# Reading an interface: a minibinder for a ribbon-helix-helix protein

The target is a ribbon-helix-helix domain-containing protein from Alphaproteobacteria, or possibly one domain of it. Its site is a mostly helical surface that mixes nonpolar and charged side chains.

Target sequence: MCHVFSGIAVAEYESETRSVRLAGYSTSIRLETMYWRVLEDLAREQGMTLPRFLTVLYEEVLEIHGEARNFASLLRCACLRSAEMERAKSVPVRVAA

Starting minibinder, 85 residues: QSLAARFLSNPRNRRLIRRMVRRILARDPGILDRAQFDAAFDRLDAEDPAPVRGLSAETGMSIDEAREFLRRQVLRFYIIYAVLQ

This is the structural model for those sequences.
């Protein structure tokens, strides 16, 4: 039996909608609770509130693409990519000067 | 208000971060983990230390503190750009 599945509470993969002010408009974002936790951790690591962190990301998406369609999907992908970057925590390889 | 929030509120600083991210993506398009990212950032800083030096001078941080602060901001934006590629 896989402990990953036995450790996931139903509440963690249920969707939760939060309202966030983006570009002057109130925007509803629906994400699974597990993603909200990852985003909160990312914001905290960077010394920001979650709303501020989301605003920064949203503005970067607008800068890159000119629009922010499917922002919730982008946030999920960013959470996964961030986990990949952290999961490979090997001993840092640094070449001495 | 955190230092990161204040730093990123300035469009000039966001443009600097974007420039640094684009150079990492151009040189190392296949970065898969944090160690590879850190190596790419270290290479960029060694080739052009002006961003770290400028941040240190503007804020009073040590060079090491400024480097780690900038690394964190560049990583944050790198993740977004990599998703959008």

Nothing here has been tested at the bench: the structures and all effects on binding are a model's predictions. Each mutant is compared with the template, the best design so far, and its mutations carry forward only if it becomes the new template. Mutations are always in the binder.

## 1. p.Ala5Gly and p.Asp42Ser

Ala5, in helix 1, rests on the target's Met48, while Asp42, in helix 3, has no steady target contact. Do these mutations raise predicted binding?

They don't; it is about flat, and the template stays. The mutant's pose is uncertain, so contacts cannot explain the result.

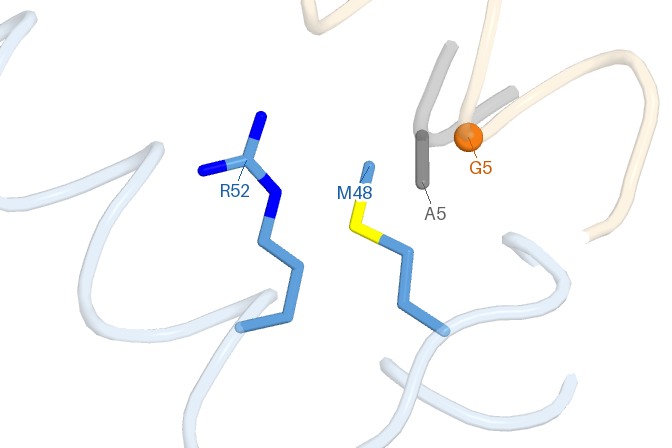
p.Ala5Gly, with the old side chain in gray, the new residue in orange, and target Met48 and Arg52 in blue. These views use one predicted model apiece and draw its polar contacts as dashes; the text goes by what most predictions agree on, which may be fewer bonds.

## 2. p.Arg34Tyr, p.Arg72Ser and p.Ile79Lys

Arg34, in helix 3, forms a salt bridge with target Glu86 and a backbone hydrogen bond with Met85. In helix 5, Arg72 grazes target Glu45, and Ile79 lies against Arg81, Ser82 and Met85. Does this mutant retain less predicted affinity than the template?

Yes, it retains less. No reliable pose emerges, but losing a salt bridge and putting a charge at a packed position could both hurt.

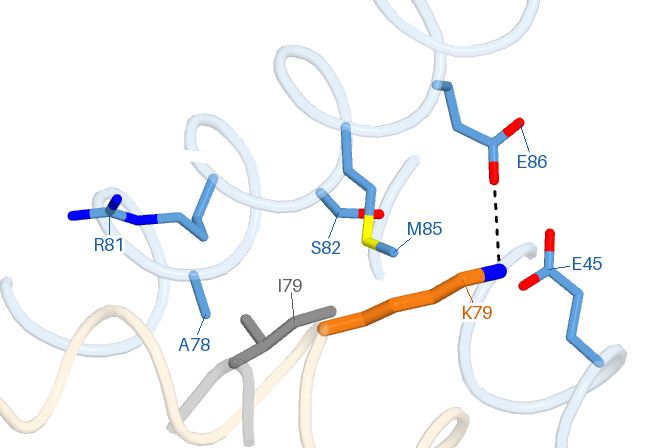
p.Ile79Lys, with target Ala78, Arg81, Ser82 and Met85.

## 3. p.Arg14Glu, p.Asp42Pro and p.Leu84Ser

Arg14, in helix 2, pairs with target Glu60, and Asp42 has no steady partner. Leu84, in helix 5, touches target Val61, Ile64, His65 and Leu74. Is this set predicted to enhance affinity, reduce it or leave it alone?

It is predicted to reduce it. The new contacts are uncertain. Glutamate may repel Glu60, proline may disrupt helix 3, and serine may suit the largely nonpolar patch poorly.

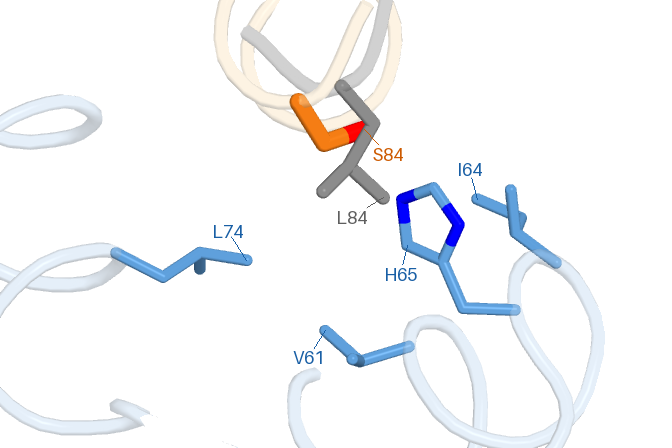
p.Leu84Ser laid onto the template's pose, with target Val61, Ile64, His65 and Leu74.

## 4. p.Arg34Glu, p.Tyr81Leu and p.Leu84Ser

Arg34 pairs with target Glu86, while Tyr81, in helix 5, joins Leu84 against target Ile64. Does modelled binding rise?

It doesn't; it falls. The mutant cannot be placed with confidence, though repulsion from Glu86 and poorer packing around Ile64 are plausible causes.

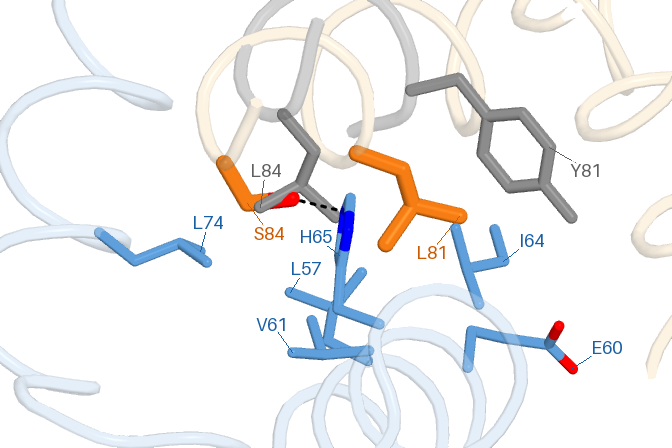
p.Leu84Ser and p.Tyr81Leu, with target Glu60, Val61, Ile64 and His65.

## 5. p.Leu75Tyr and p.Leu84Ala

Leu75, in helix 5, only brushes target Met85, whereas Leu84 sits against Val61, Ile64, His65 and Leu74. Does this mutant retain less predicted affinity?

No, it holds far more and becomes the template. Tyr75 lies on Met85 and hydrogen-bonds to target Glu86. Ala84 keeps the Ile64 contact, and its backbone bonds to His65. Elsewhere, binder Ile31 gains contact with Met85 as Phe37 loses it.

Tyrosine's ring and hydroxyl seem well matched to a methionine beside a glutamate, and alanine may let the helix settle closer. Neither mutation is tested alone.

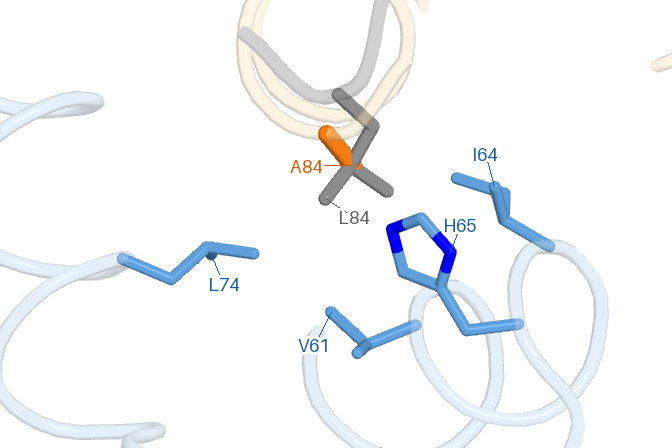
p.Leu84Ala, with target Val61, Ile64, His65 and Leu74.

## 6. p.Val83Ser and p.Ala84Ser

At the end of helix 5, Val83 touches target Cys77 and Arg81, and Ala84 meets Ile64 and His65. Is the pair predicted to be affinity-enhancing, affinity-reducing or neutral?

It is strongly affinity-reducing in the model. Ser83 touches target Cys77 and Ala78, while Ser84 bonds to His65 but leaves Ile64. Binder Ile31 and Tyr78 lose their hydrogen bonds to Arg81. Hydroxyls probably gain too little here to repay the cost of shedding water.

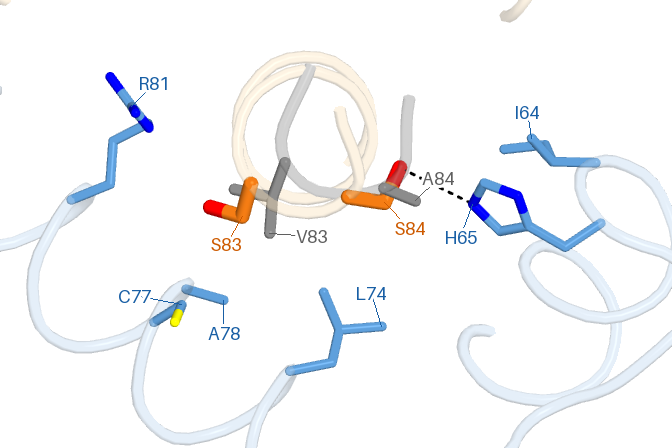
p.Val83Ser and p.Ala84Ser, with target Ile64, His65, Cys77 and Arg81.

## 7. p.Arg18Lys, p.Asp33Gln and p.Tyr81Ser

Arg18, in helix 2, pairs with target Glu60 and touches Glu63. Asp33, in a loop, skims target Met85 and Ala88. Tyr81 hydrogen-bonds to Glu60 and covers Ile64. Do these mutations raise predicted binding?

They don't; they lower it sharply, leaving no dependable pose. Lysine keeps the charge, but serine probably cannot replace tyrosine's reach and packing surface.

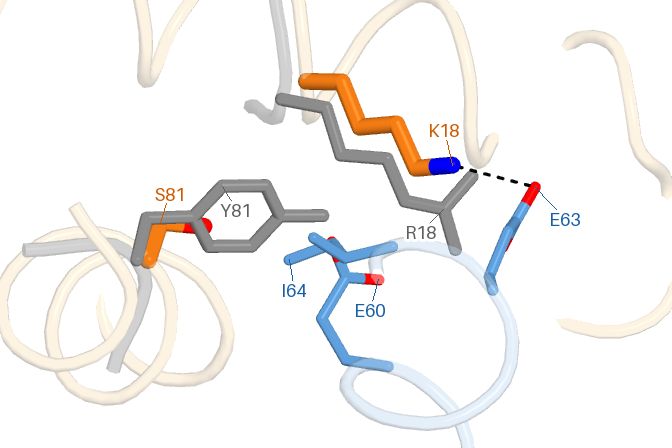
p.Arg18Lys and p.Tyr81Ser, with target Glu60, Glu63 and Ile64.

## 8. p.Ser9Asn and p.Ile80Val

Ser9, in helix 1, just reaches target Arg52, and Ile80, in helix 5, rests on Leu57. Does this mutant retain less computed affinity?

Yes, it retains far less. Yet Asn9 hydrogen-bonds to Arg52 and Val80 still touches Leu57, so the contacts do not explain the drop. The smaller valine may leave a gap.

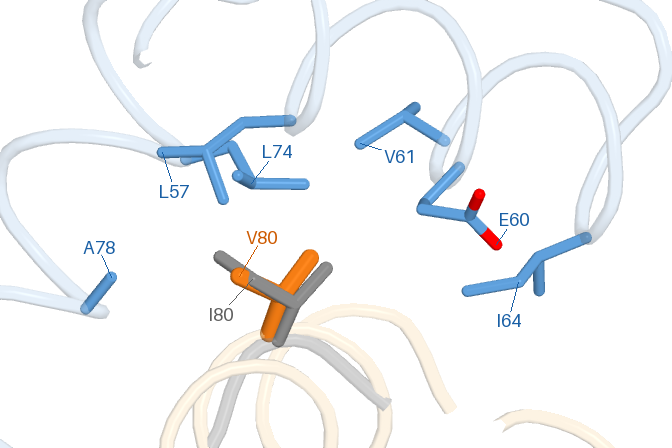
p.Ile80Val, with target Leu57, Val61 and Leu74.

## 9. p.Arg18Leu and p.Arg76Asn

Arg18 forms a salt bridge with target Glu60. Arg76, in helix 5, forms another with Glu45 and leans on Gln46. Should we expect enhanced, reduced or unchanged affinity?

Predicted affinity is greatly reduced. The pose is unresolved, but neither replacement can form a salt bridge, which may contribute.

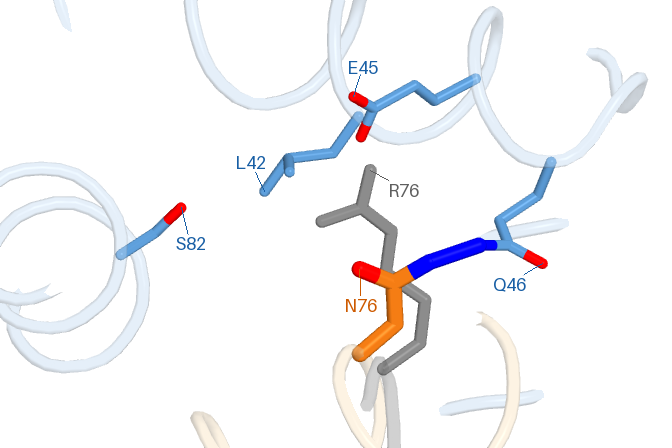
p.Arg76Asn, with target Leu42, Glu45 and Gln46.

## 10. p.Asp45Ile and p.Tyr81Leu

Asp45, in helix 3, has no lasting target contact, while Tyr81 engages target Glu60 and Ile64. Does this pair raise modelled binding?

It doesn't; it lowers it greatly, and the new contacts are unclear. Leucine cannot supply tyrosine's hydrogen bond, although Ile45 could also unsettle the binder itself.

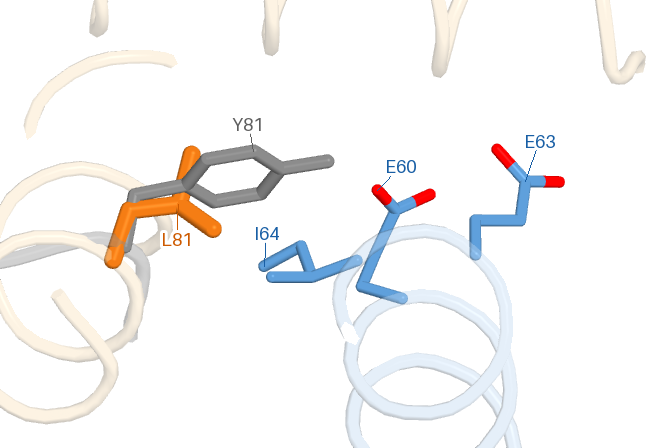
p.Tyr81Leu, with target Glu60, Glu63 and Ile64.

## 11. p.Val83Ile and p.Ala84Trp

Val83 sits against target Cys77 and Arg81, and Ala84 beside Ile64 and His65. Does a mutant with larger side chains here retain less predicted affinity?

Yes, it retains much less. Ile83 touches target Leu74, Cys77 and Ala78 but not Arg81. Trp84 lies on His65 and Leu74, giving up Ile64 and the backbone bond. The bulk may keep the helix from seating closely.

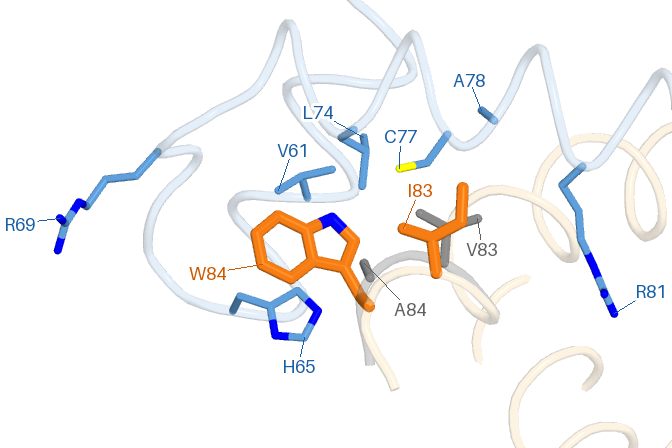
p.Val83Ile and p.Ala84Trp, with target His65, Leu74, Cys77 and Ala78.

## 12. p.Tyr75Gln and p.Ile79Phe

Tyr75 engages target Met85 and Glu86, and Ile79 nestles among Ala78, Arg81 and Met85. Is the predicted effect on affinity enhancing, reducing or neutral?

It is strongly reducing, and no trustworthy pose results. Glutamine may cover Met85 less well than a ring does, and phenylalanine may crowd isoleucine's space.

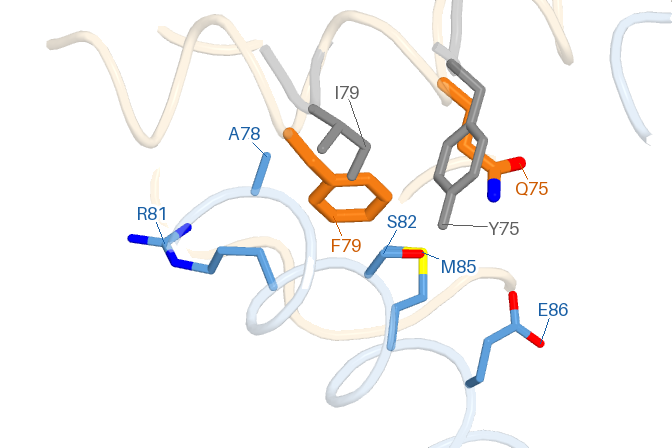
p.Ile79Phe and p.Tyr75Gln, with target Ala78, Arg81, Met85 and Glu86.

## 13. p.Ala5Ser and p.Arg76Thr

In this template, Ala5 lightly touches target Met48 and Arg52, while Arg76 pairs with Glu45 and rests on Gln46. Do these mutations raise predicted binding?

They do, and both enter the template. Ser5 hydrogen-bonds to Arg52 through its side chain and backbone, and binder Ser9 bonds to it too. Thr76 gives up the salt bridge but bonds to Gln46 and touches target Phe53.

Threonine's methyl group may offer packing that the earlier asparagine lacks, though the gain could also come from helix 1.

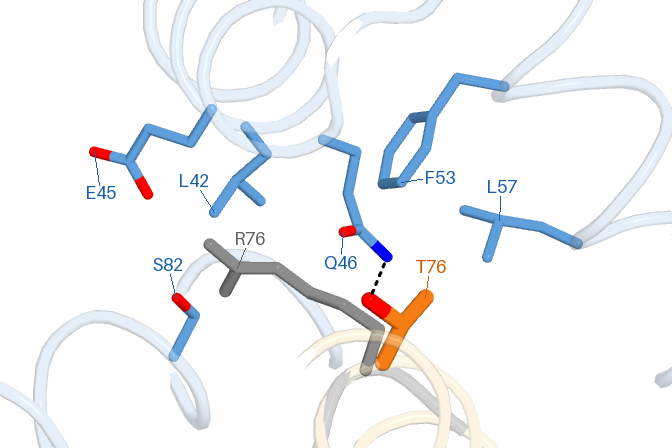
p.Arg76Thr, with target Glu45, Gln46 and Phe53.

## 14. p.Ser2Tyr and p.Val83Trp

Ser2, in the opening loop, hydrogen-bonds to the backbone of target Gly47, and Val83 touches Cys77 and Arg81. Does this mutant retain less modelled affinity?

Yes, it retains far less. Tyr2 finds no steady partner. Trp83 keeps valine's neighbours, but the hydrogen bonds from binder Ser9 to Arg52 and from binder Ile31 to Arg81 disappear. The large rings may shift the binder.

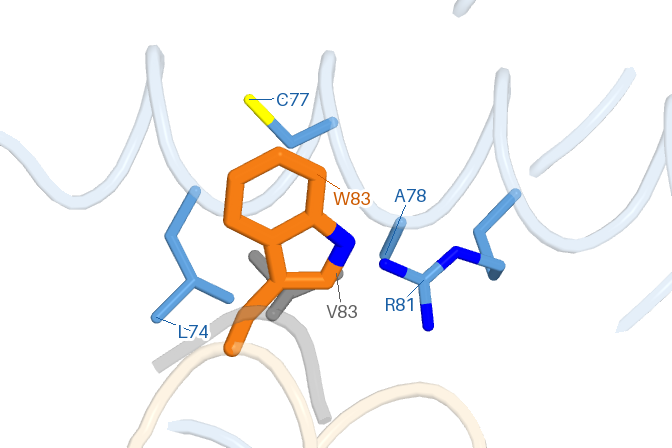
p.Val83Trp, with target Leu74, Cys77, Ala78 and Arg81.

## 15. p.Arg34Met, p.Ala82Gln and p.Val83Ala

Arg34 bonds to target Met85 and Glu86. Ala82, in helix 5, grazes target Arg81, and Val83 touches Cys77 and Arg81. Is predicted affinity enhanced, reduced or unchanged?

It is reduced. Met34 keeps the backbone bond and touches target Glu86 and Lys89, without a salt bridge. Gln82 gains a hydrogen bond to Arg81 as binder Tyr78 loses one, and Ala83 meets Cys77 and Ala78. Lost charge pairing and thinner packing may be responsible.

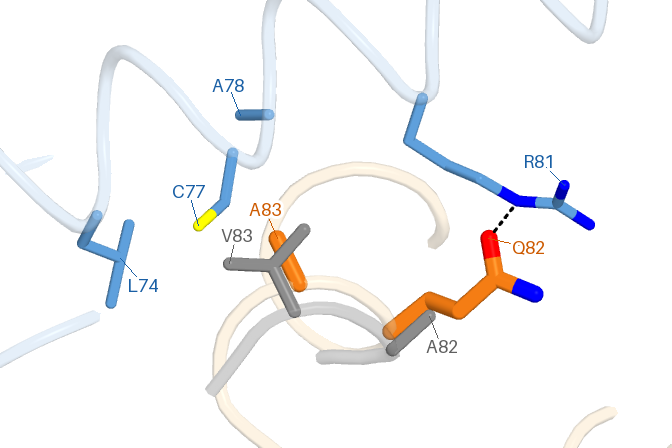
p.Val83Ala and p.Ala82Gln, with target Cys77, Ala78 and Arg81.

## 16. p.Arg72Lys, p.Gln73Leu and p.Ile80Leu

In helix 5, Arg72's backbone bonds to target Gln46, Gln73 skims Gln46 and Met48, and Ile80 rests on Leu57. Do these mutations raise predicted binding?

They do, and the mutant becomes the template. Leu80 reaches target Leu57, Glu60, Val61 and Leu74. Lys72 adds a hydrogen bond to the backbone of target Glu45, while Leu73 stays peripheral. Leucine branches farther from the backbone than isoleucine or valine and may fill the space at position 80 better, but its contribution is not isolated.

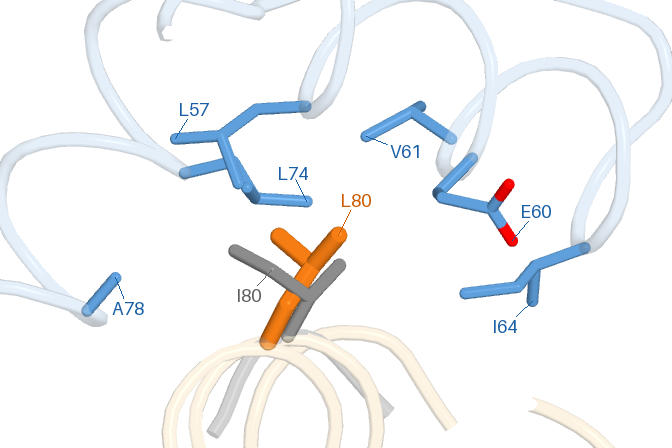
p.Ile80Leu, with target Leu57, Glu60, Val61 and Leu74.

## What the target asks of a binder

Mutant 16 is the best overall, with far better predicted binding than the start and a confidently modelled interface. It carries p.Ala5Ser, p.Arg72Lys, p.Gln73Leu, p.Leu75Tyr, p.Arg76Thr, p.Ile80Leu and p.Leu84Ala.

Final sequence: QSLASRFLSNPRNRRLIRRMVRRILARDPGILDRAQFDAAFDRLDAEDPAPVRGLSAETGMSIDEAREFLRKLVYTFYILYAVAQ

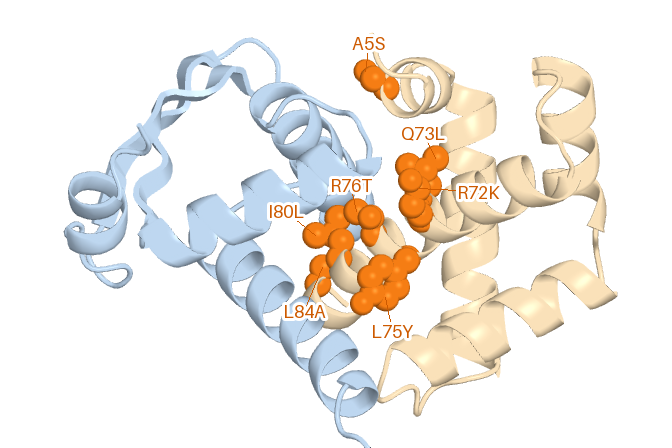
The final complex, with the target in pale blue, the binder in pale orange and side chains that differ from the start as orange spheres.

Every mutant combines mutations, so preferences at single positions are inferences. The predictions favor an interface carried by binder helix 5, with snug nonpolar side chains: Phe77 on target Val56, Ile79 on Ala78 and Met85, Leu80 among Leu57, Val61 and Leu74, Val83 on Cys77, and a small Ala84 beside Ile64. Binder Tyr75 and Tyr81 combine packing with hydrogen bonds to target Glu86 and Glu60.

Around this core, they favor small hydroxyl-bearing residues at binder positions 2, 5, 9 and 76, facing target Gly47, Arg52 and Gln46, and arginines at 14, 18 and 34, facing target glutamates. They disfavor replacing those arginines or tyrosines, putting lysine or a ring at 79, shortening the side chain at 80, shrinking Val83, or placing serine or extra bulk at 83 and 84.